Designing a nanobody against an acyl carrier protein

The target was an acyl carrier protein from Verrucomicrobiota, possibly one domain of it: MKLEELRATIADLFEIEGSSLTLETPFQDQGVYDSLKVVLLMAELEDQAGLSVPPEKTQELQTLQDILTFAREQGKPIEE

The starting nanobody, numbered sequentially along the chain, was: QVQLQESGGGLVQAGGSLRLSCAASGSTLNIKAMGWYRQAPGKEREFVAGIFRDGLIAYADSVKGRFTISRDNDTVYLQMNSLKPEDTAVYYCAAFVRSPGSTGRIKKYWGQGTQVTVSS

Backbone model:
């Protein structure tokens, strides 16, 4: 999985305009937390990047940068 | 393509119960998850409950302990107990389908919605 594929997946899933989705853009803002979309994203990370995100870590992965850092820590970096 | 058919909405007194159903048809083998969203007048659509193909379940905090989602094949149900006037909304069924191809994109399909009205 490439960085641009991950960006497109997140943009589509969370309904974020692609030009607004930077490395530091939070996927979800204040008030309304959609845990279904989070689990769908974690499933895509496993299917497409081989990343198994522990349940306790899911709340820590709020941006593209968080995912890139996690992938590097797991020895499975997401390349541009 | 996936088509979604909701049923079970209606008018109910506060404290009452309703059970919503959503039947999926078409290319259902690629459905990764199904769930319920709701939209009250003048508000944005919000997540209510979801169920994954593997049986994992998620709820919005506002409905935990009162609502139960379940699935039988390609039909999902939402049992709504202890209903409150603030639960009044149009309830939409959603299906999340992974499109075939290298992009891995997830496509969303929506039902037409079913009205739930909770009177005090």

Every structure and binding effect below came from a prediction model, so each is a presumably sensible estimate and none is a measurement.

The first mutant carried G50→S in the binder's CDR2, where the glycine only grazed target L36. It was predicted to bind more weakly than the start, which remained the running best. The calculation could not place it on the target with confidence, so any explanation is tentative, but a glycine this close to the interface may leave little room for a side chain.

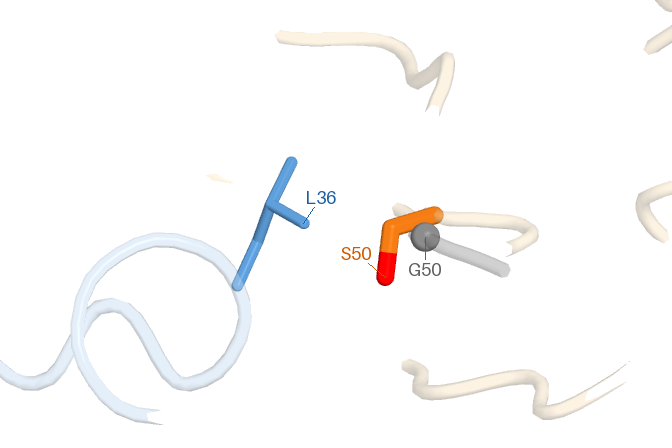
G50→S beside target L36, with the old side chain in gray, the new one in orange and target residues in blue. These views use one predicted model apiece and draw its polar contacts as dashes; only those that persist from model to model count as bonds in the text.

T103→N changed a CDR3 threonine that had no lasting contact with the target. Computed binding stayed about level, and the edit was not kept. The asparagine found no partner either, so exchanging these small polar residues apparently mattered little.

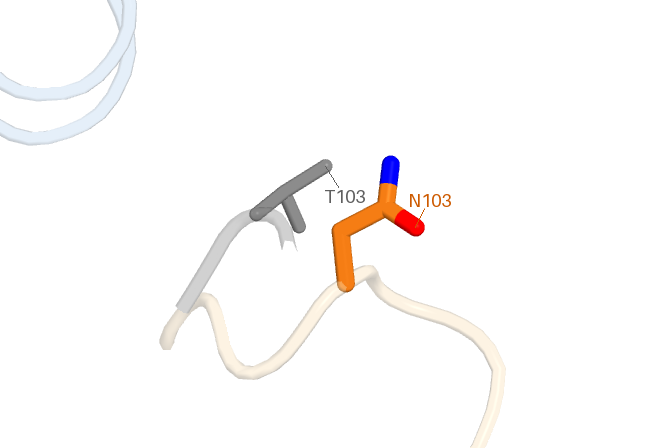
T103→N, with no target residue near enough to be drawn.

F52→V shrank a CDR2 residue that lay against target L36, V39 and L40. This mutant was predicted to bind much more tightly and became the running best. Valine gave up L36 but kept V39 and L40. Elsewhere, binder A33 settled against L36, binder K32 reached L40, and binder R53 formed a salt bridge with target D47. The ring had probably been too bulky, and a smaller hydrophobic group let its neighbors approach the helix.

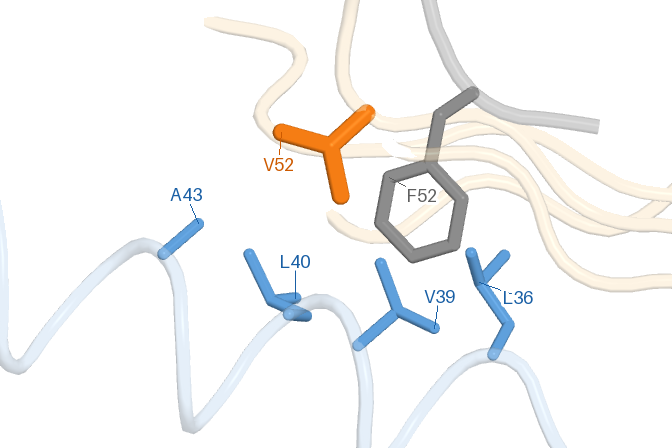
F52→V with target L36, V39, L40 and A43.

Next came I51→A, at a CDR2 position that only brushed target L36. The ranking hardly moved, and the isoleucine was retained. Alanine brushed L36 in the same way, suggesting that this side chain contributed little to the interface.

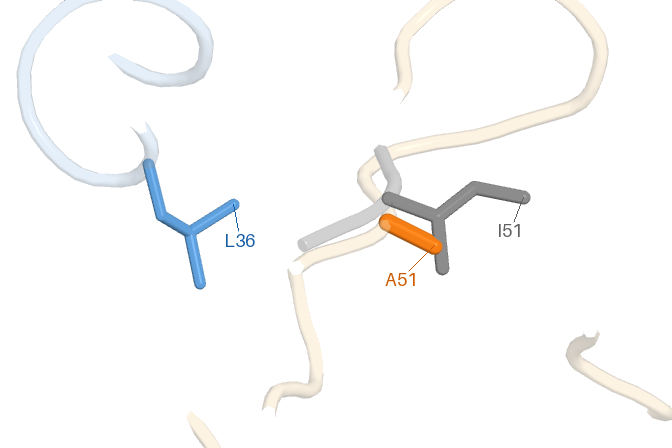
I51→A near target L36.

A33→Y/G50→M enlarged two small binder residues. A33, in CDR1, rested on target L36 and L40, while G50 lay at the edge of L36. The calculation strongly disfavored the pair. Tyrosine contacted L40, A43 and E44, with a hydrogen bond to E44, and methionine lay against L36. However, binder V52 lost V39, and binder K32 exchanged L40 and E44 for a salt bridge to D47. The added bulk may have disturbed a close fit, though neither edit could be blamed alone.

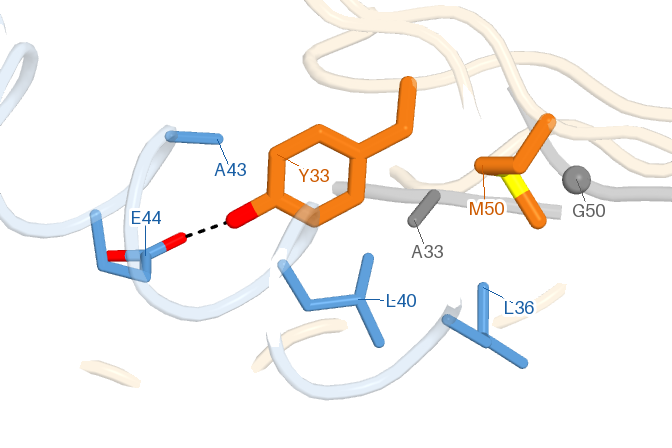
A33→Y/G50→M with target L36, L40, A43 and E44.

In M34→F/I106→Y, the CDR1 methionine had only skimmed target L36, whereas the CDR3 isoleucine touched L13 and made a backbone hydrogen bond to D12. Computed binding went down. F34 stayed marginal, and Y106 touched L13, L40 and E44 and hydrogen-bonded to E44. The backbone bond to D12 disappeared, as did the contact of binder A33 with L36 and the salt bridge of binder K32 with E44. Those losses may have outweighed the gains.

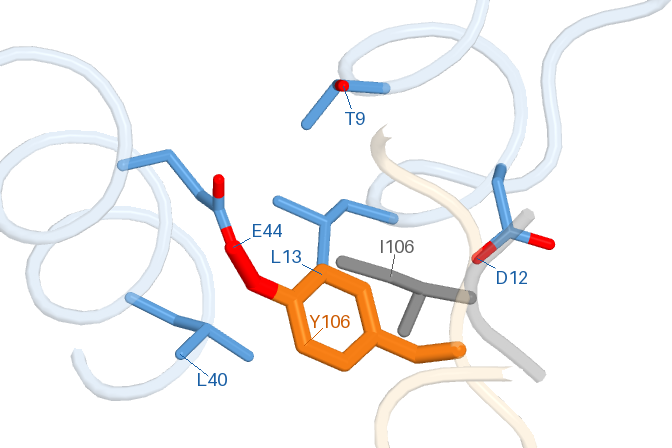
I106→Y with target T9, D12, L13, L40 and E44.

L56→V/F96→Q altered a CDR2 leucine lying on target V39 and A43 and a CDR3 phenylalanine nestled among L13, L36, K37 and L40. The mutant ranked far worse than the running best. V56 kept only V39, and Q96 only L40. A polar amide is a poor substitute for a ring among leucines, which plausibly explained much of the drop, although the shorter residue at 56 may have contributed.

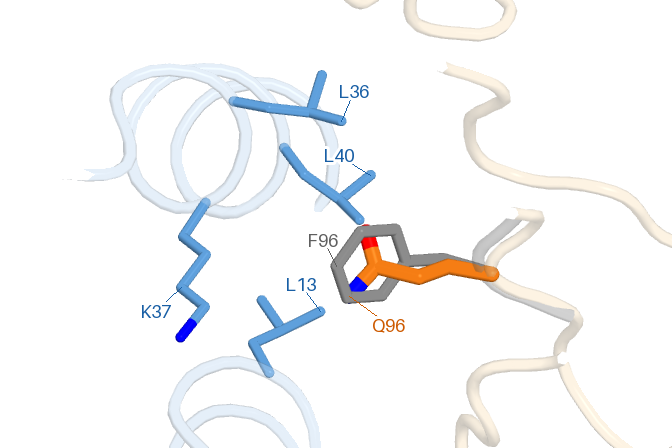
F96→Q with target L13, L36, K37 and L40.

R53→S/R105→T replaced two binder arginines. R53 formed a salt bridge with target D47, and R105, in CDR3, lay along A8 and D12 and paired with the charge of D12. Much weaker binding was predicted. Serine had no stable contact, and threonine just reached T9 and D12. Binder I106 also shifted from D12 and L13 to L40. Removing two positive charges from an acidic surface was the likely cost, with each edit's share unknown.

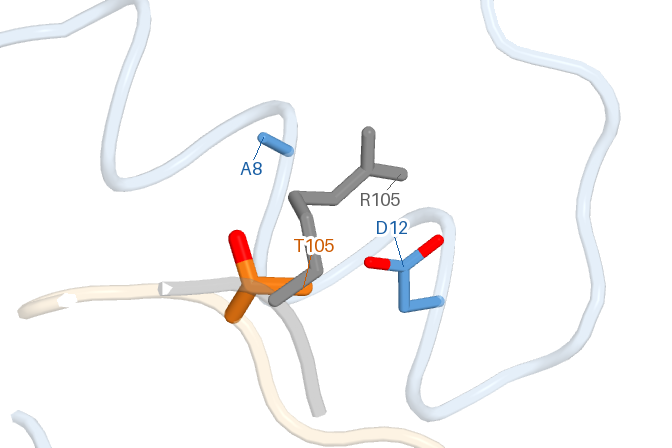
R105→T with target A8 and D12.

G50→S was then made on the running best, which now carried V52. The glycine still had only a glancing contact with target L36. Computed binding fell sharply, and again no reliable pose emerged. The smaller residue at 52 had evidently not made serine acceptable at 50.

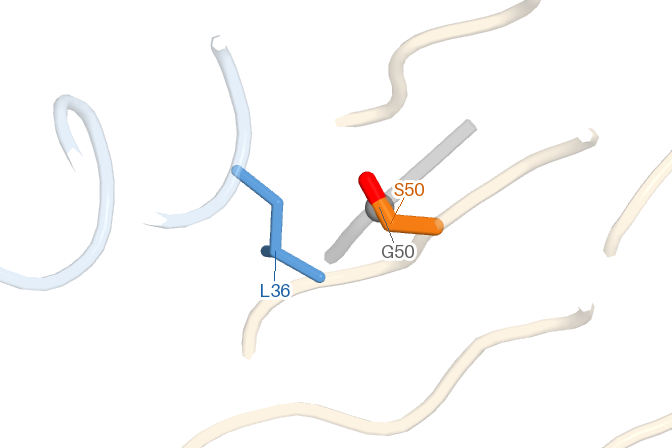
G50→S on the V52 background, beside target L36.

F96→M changed only the binder ring that sat among target L13, L36, K37 and L40. The calculation disfavored it. Methionine kept L36, K37 and L40 but missed L13, and binder R98 lost its salt bridge to E44. New contacts, including a salt bridge from binder K108 to target D34, did not compensate. Since glutamine had also missed L13, the breadth of the ring seemed to matter as well as its hydrophobicity.

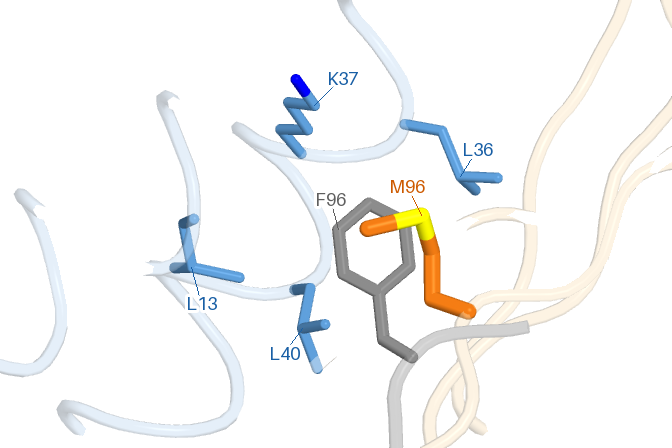
F96→M with target L13, L36, K37 and L40.

R105→P took away the binder arginine that lay along target A8 and D12, leaving R53 in place. This mutant ranked worse. Proline touched D12 but could not form the salt bridge. The backbone bond from binder I106 to D12 also went, along with the contacts of binder K32 and A33 with L40 and L36. The lost charge and a stiffer loop could both have been responsible.

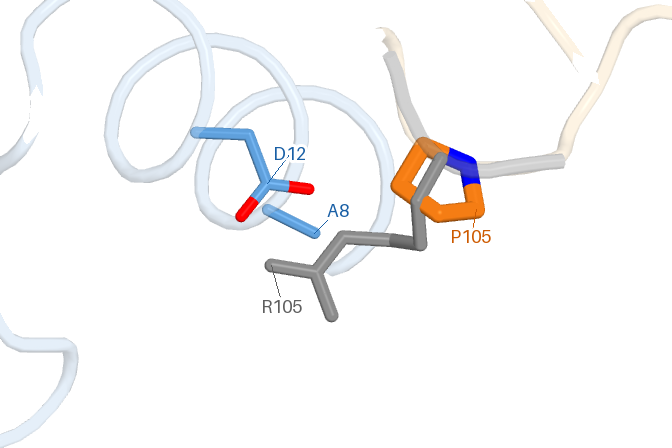
R105→P with target A8 and D12.

G104→F put a ring on a CDR3 glycine that had no regular contact with the target. Computed binding went up, and the mutant became the running best. Phenylalanine lay against target M1, E5 and Q48, and its backbone hydrogen-bonded to T9, while binder K32 lost its salt bridge to E44. The ring probably helped by covering unused surface, since even glutamate and glutamine offer nonpolar stems to lean on.

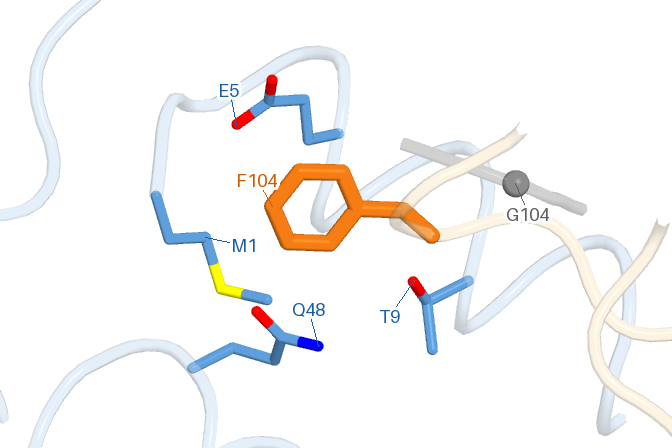
G104→F with target M1, E5, T9 and Q48, the old binder laid onto the new pose.

R53→N/F104→R exchanged both that ring and the binder arginine paired with target D47. The result was predicted to bind far more weakly. Asparagine made no persistent contact, and R104 merely grazed Q48, without bridging to the nearby E5. Binder K32 regained E44, to little avail. The patch around M1 appeared to suit a ring better than a charge, though the loss at 53 confounded the comparison.

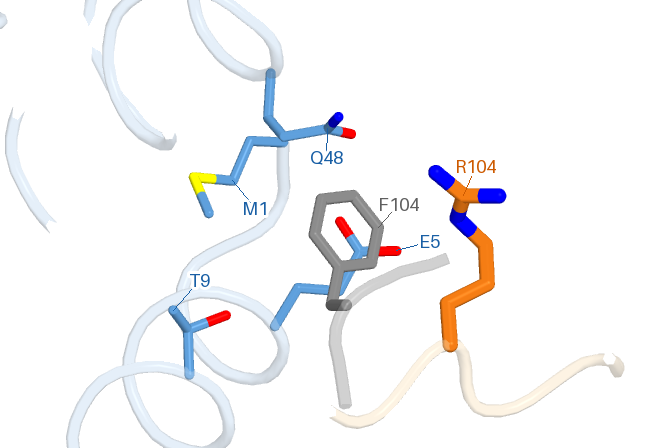
F104→R with target M1, E5, T9 and Q48.

A33→I/F104→K changed the binder alanine on target L36 and L40 together with the ring on M1, E5 and Q48. It ranked much worse, and its pose was too uncertain for contacts to be read. Crowding at 33 and loss of the ring at 104 would each fit earlier mutants, but they could not be separated.

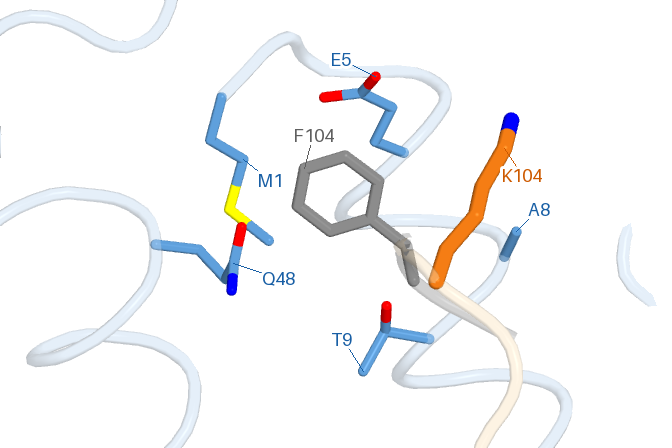
F104→K with target M1, E5, A8, T9 and Q48.

T103→P came next. With F104 beside it, the binder threonine now made a backbone hydrogen bond to target Q48. Computed binding went down. Proline lost the bond and scarcely reached Q48. Binder K32 and A33 slipped off L40 and L36, and K32 bridged to E44 and D47 while binder R53 let go of D47. In this setting, proline may have shifted the loop and the fit around it.

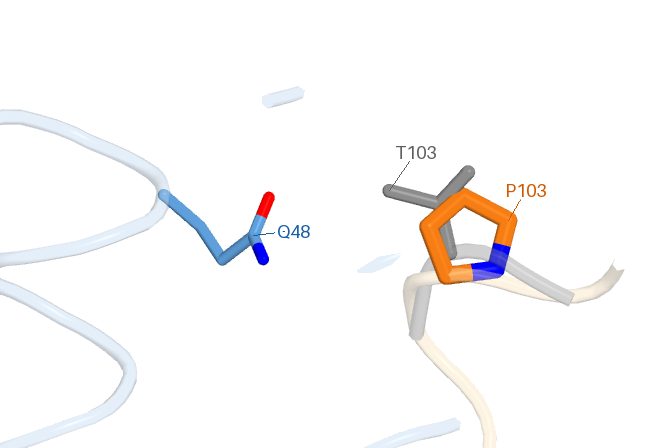
T103→P beside target Q48.

R105→K kept the positive charge of the binder residue that leaned on target D12 and formed a salt bridge with it. The calculation disfavored even this conservative edit. Lysine made only faint contact with D12, and binder K32 traded L40 for E44. Taken with threonine and proline, this suggested that the site needed arginine's reach and broad guanidinium group, and that charge alone was insufficient.

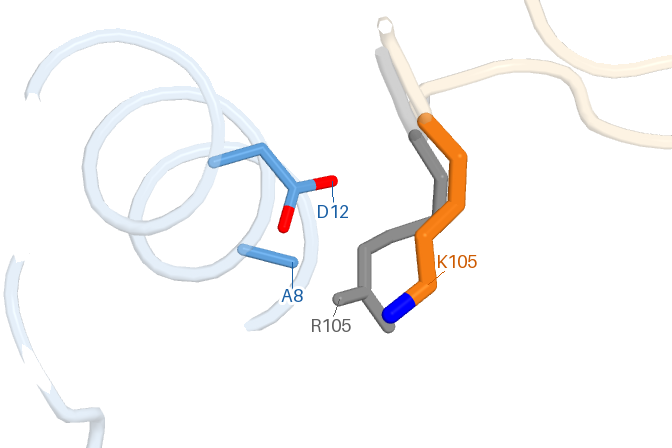
R105→K with target A8 and D12.

N30→L/K32→R changed two CDR1 residues, of which N30 had no consistent target contact and K32 rested on target L40. The mutant was predicted to bind more tightly and became the running best. Leucine stayed clear of the target, while R32 lay against E44 and formed a salt bridge with it. Binder R98 took over D47 from R53, T103 added a hydrogen bond to Q48, and F104 made a backbone-to-backbone bond with T9. Binder A33 lost L36, and R105 lay less closely against D12. The contacts pointed to R32 as the likelier cause, but neither edit was tested alone.

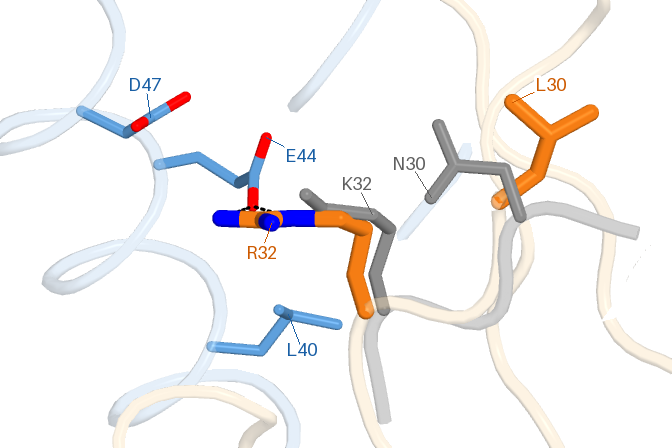
N30→L/K32→R with target L40, E44 and D47.

R53→K edited a binder arginine that by now had no dependable partner on the target. Computed binding was essentially unchanged, and the running best stood. Lysine was equally unengaged, although binder R98 gained a contact with Q48. With R98 serving D47, the choice of basic residue at 53 seemed unimportant.

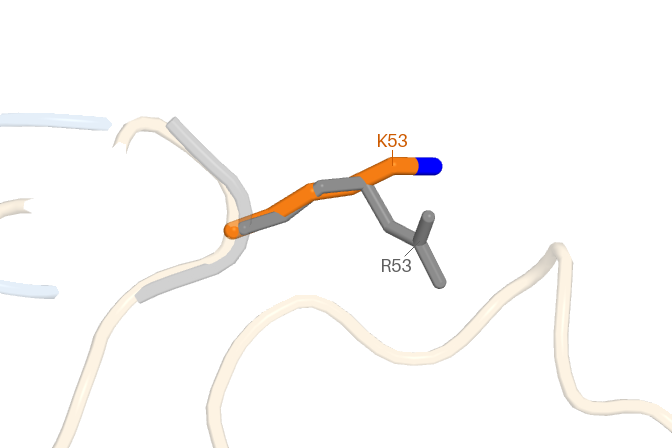
R53→K, with no target residue near enough to be drawn.

T103→P was then repeated on the R32 background, where the binder threonine bonded to target Q48 through both backbone and side chain. It ranked about the same as the running best and was not kept. This time proline preserved the backbone bond, presumably through its carbonyl. That may explain why an edit disfavored earlier was now tolerated, and it suggests that the threonine hydroxyl added little.

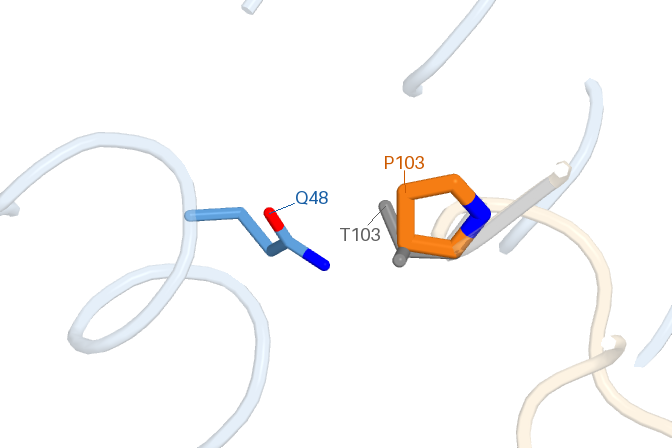
T103→P on the R32 background, beside target Q48.

The best design overall carried N30→L/K32→R/F52→V/G104→F. It ranked far better than the start, and its interface was predicted with confidence.

Its sequence was: QVQLQESGGGLVQAGGSLRLSCAASGSTLLIRAMGWYRQAPGKEREFVAGIVRDGLIAYADSVKGRFTISRDNDTVYLQMNSLKPEDTAVYYCAAFVRSPGSTFRIKKYWGQGTQVTVSS

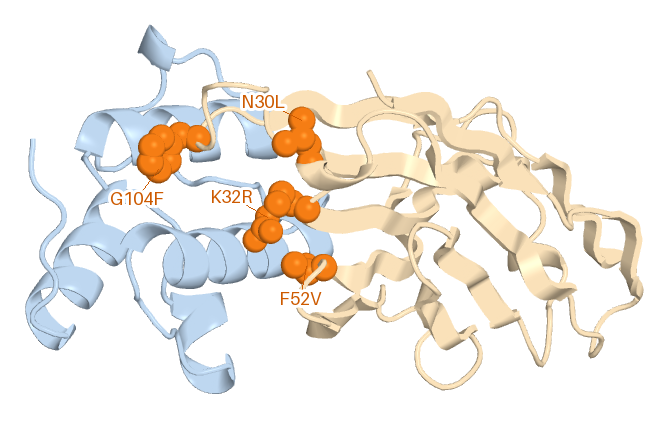
The final complex, with the target in pale blue, the binder in pale orange and the side chains that differ from the start as orange spheres.

The predictions favored a closely fitted hydrophobic center over target L13, L36, V39 and L40. On the binder, this meant an aromatic ring at 96, a compact valine at 52, and probably small residues at 33 and 50, with L56 resting on V39. Framework residues Y37 and F47 covered target D34 and L36, though they were never varied. A second ring, at binder position 104, was favored on the patch formed by target M1, E5 and Q48.

Around this center, the predictions favored arginines facing acidic residues: binder R105 at target D12, R32 at E44, and R98 at E44 and D47. Binder K108 paired with target E15, and the backbones of binder residues 103, 104 and 106 bonded to Q48, T9 and D12. The calculation disfavored serine at 50, methionine at 96 and every replacement tried at 105. It also disfavored paired edits that included bulk at 33, tyrosine at 106, glutamine at 96 or a positive charge at 104. New contacts were no guarantee of better predicted binding when they displaced existing ones.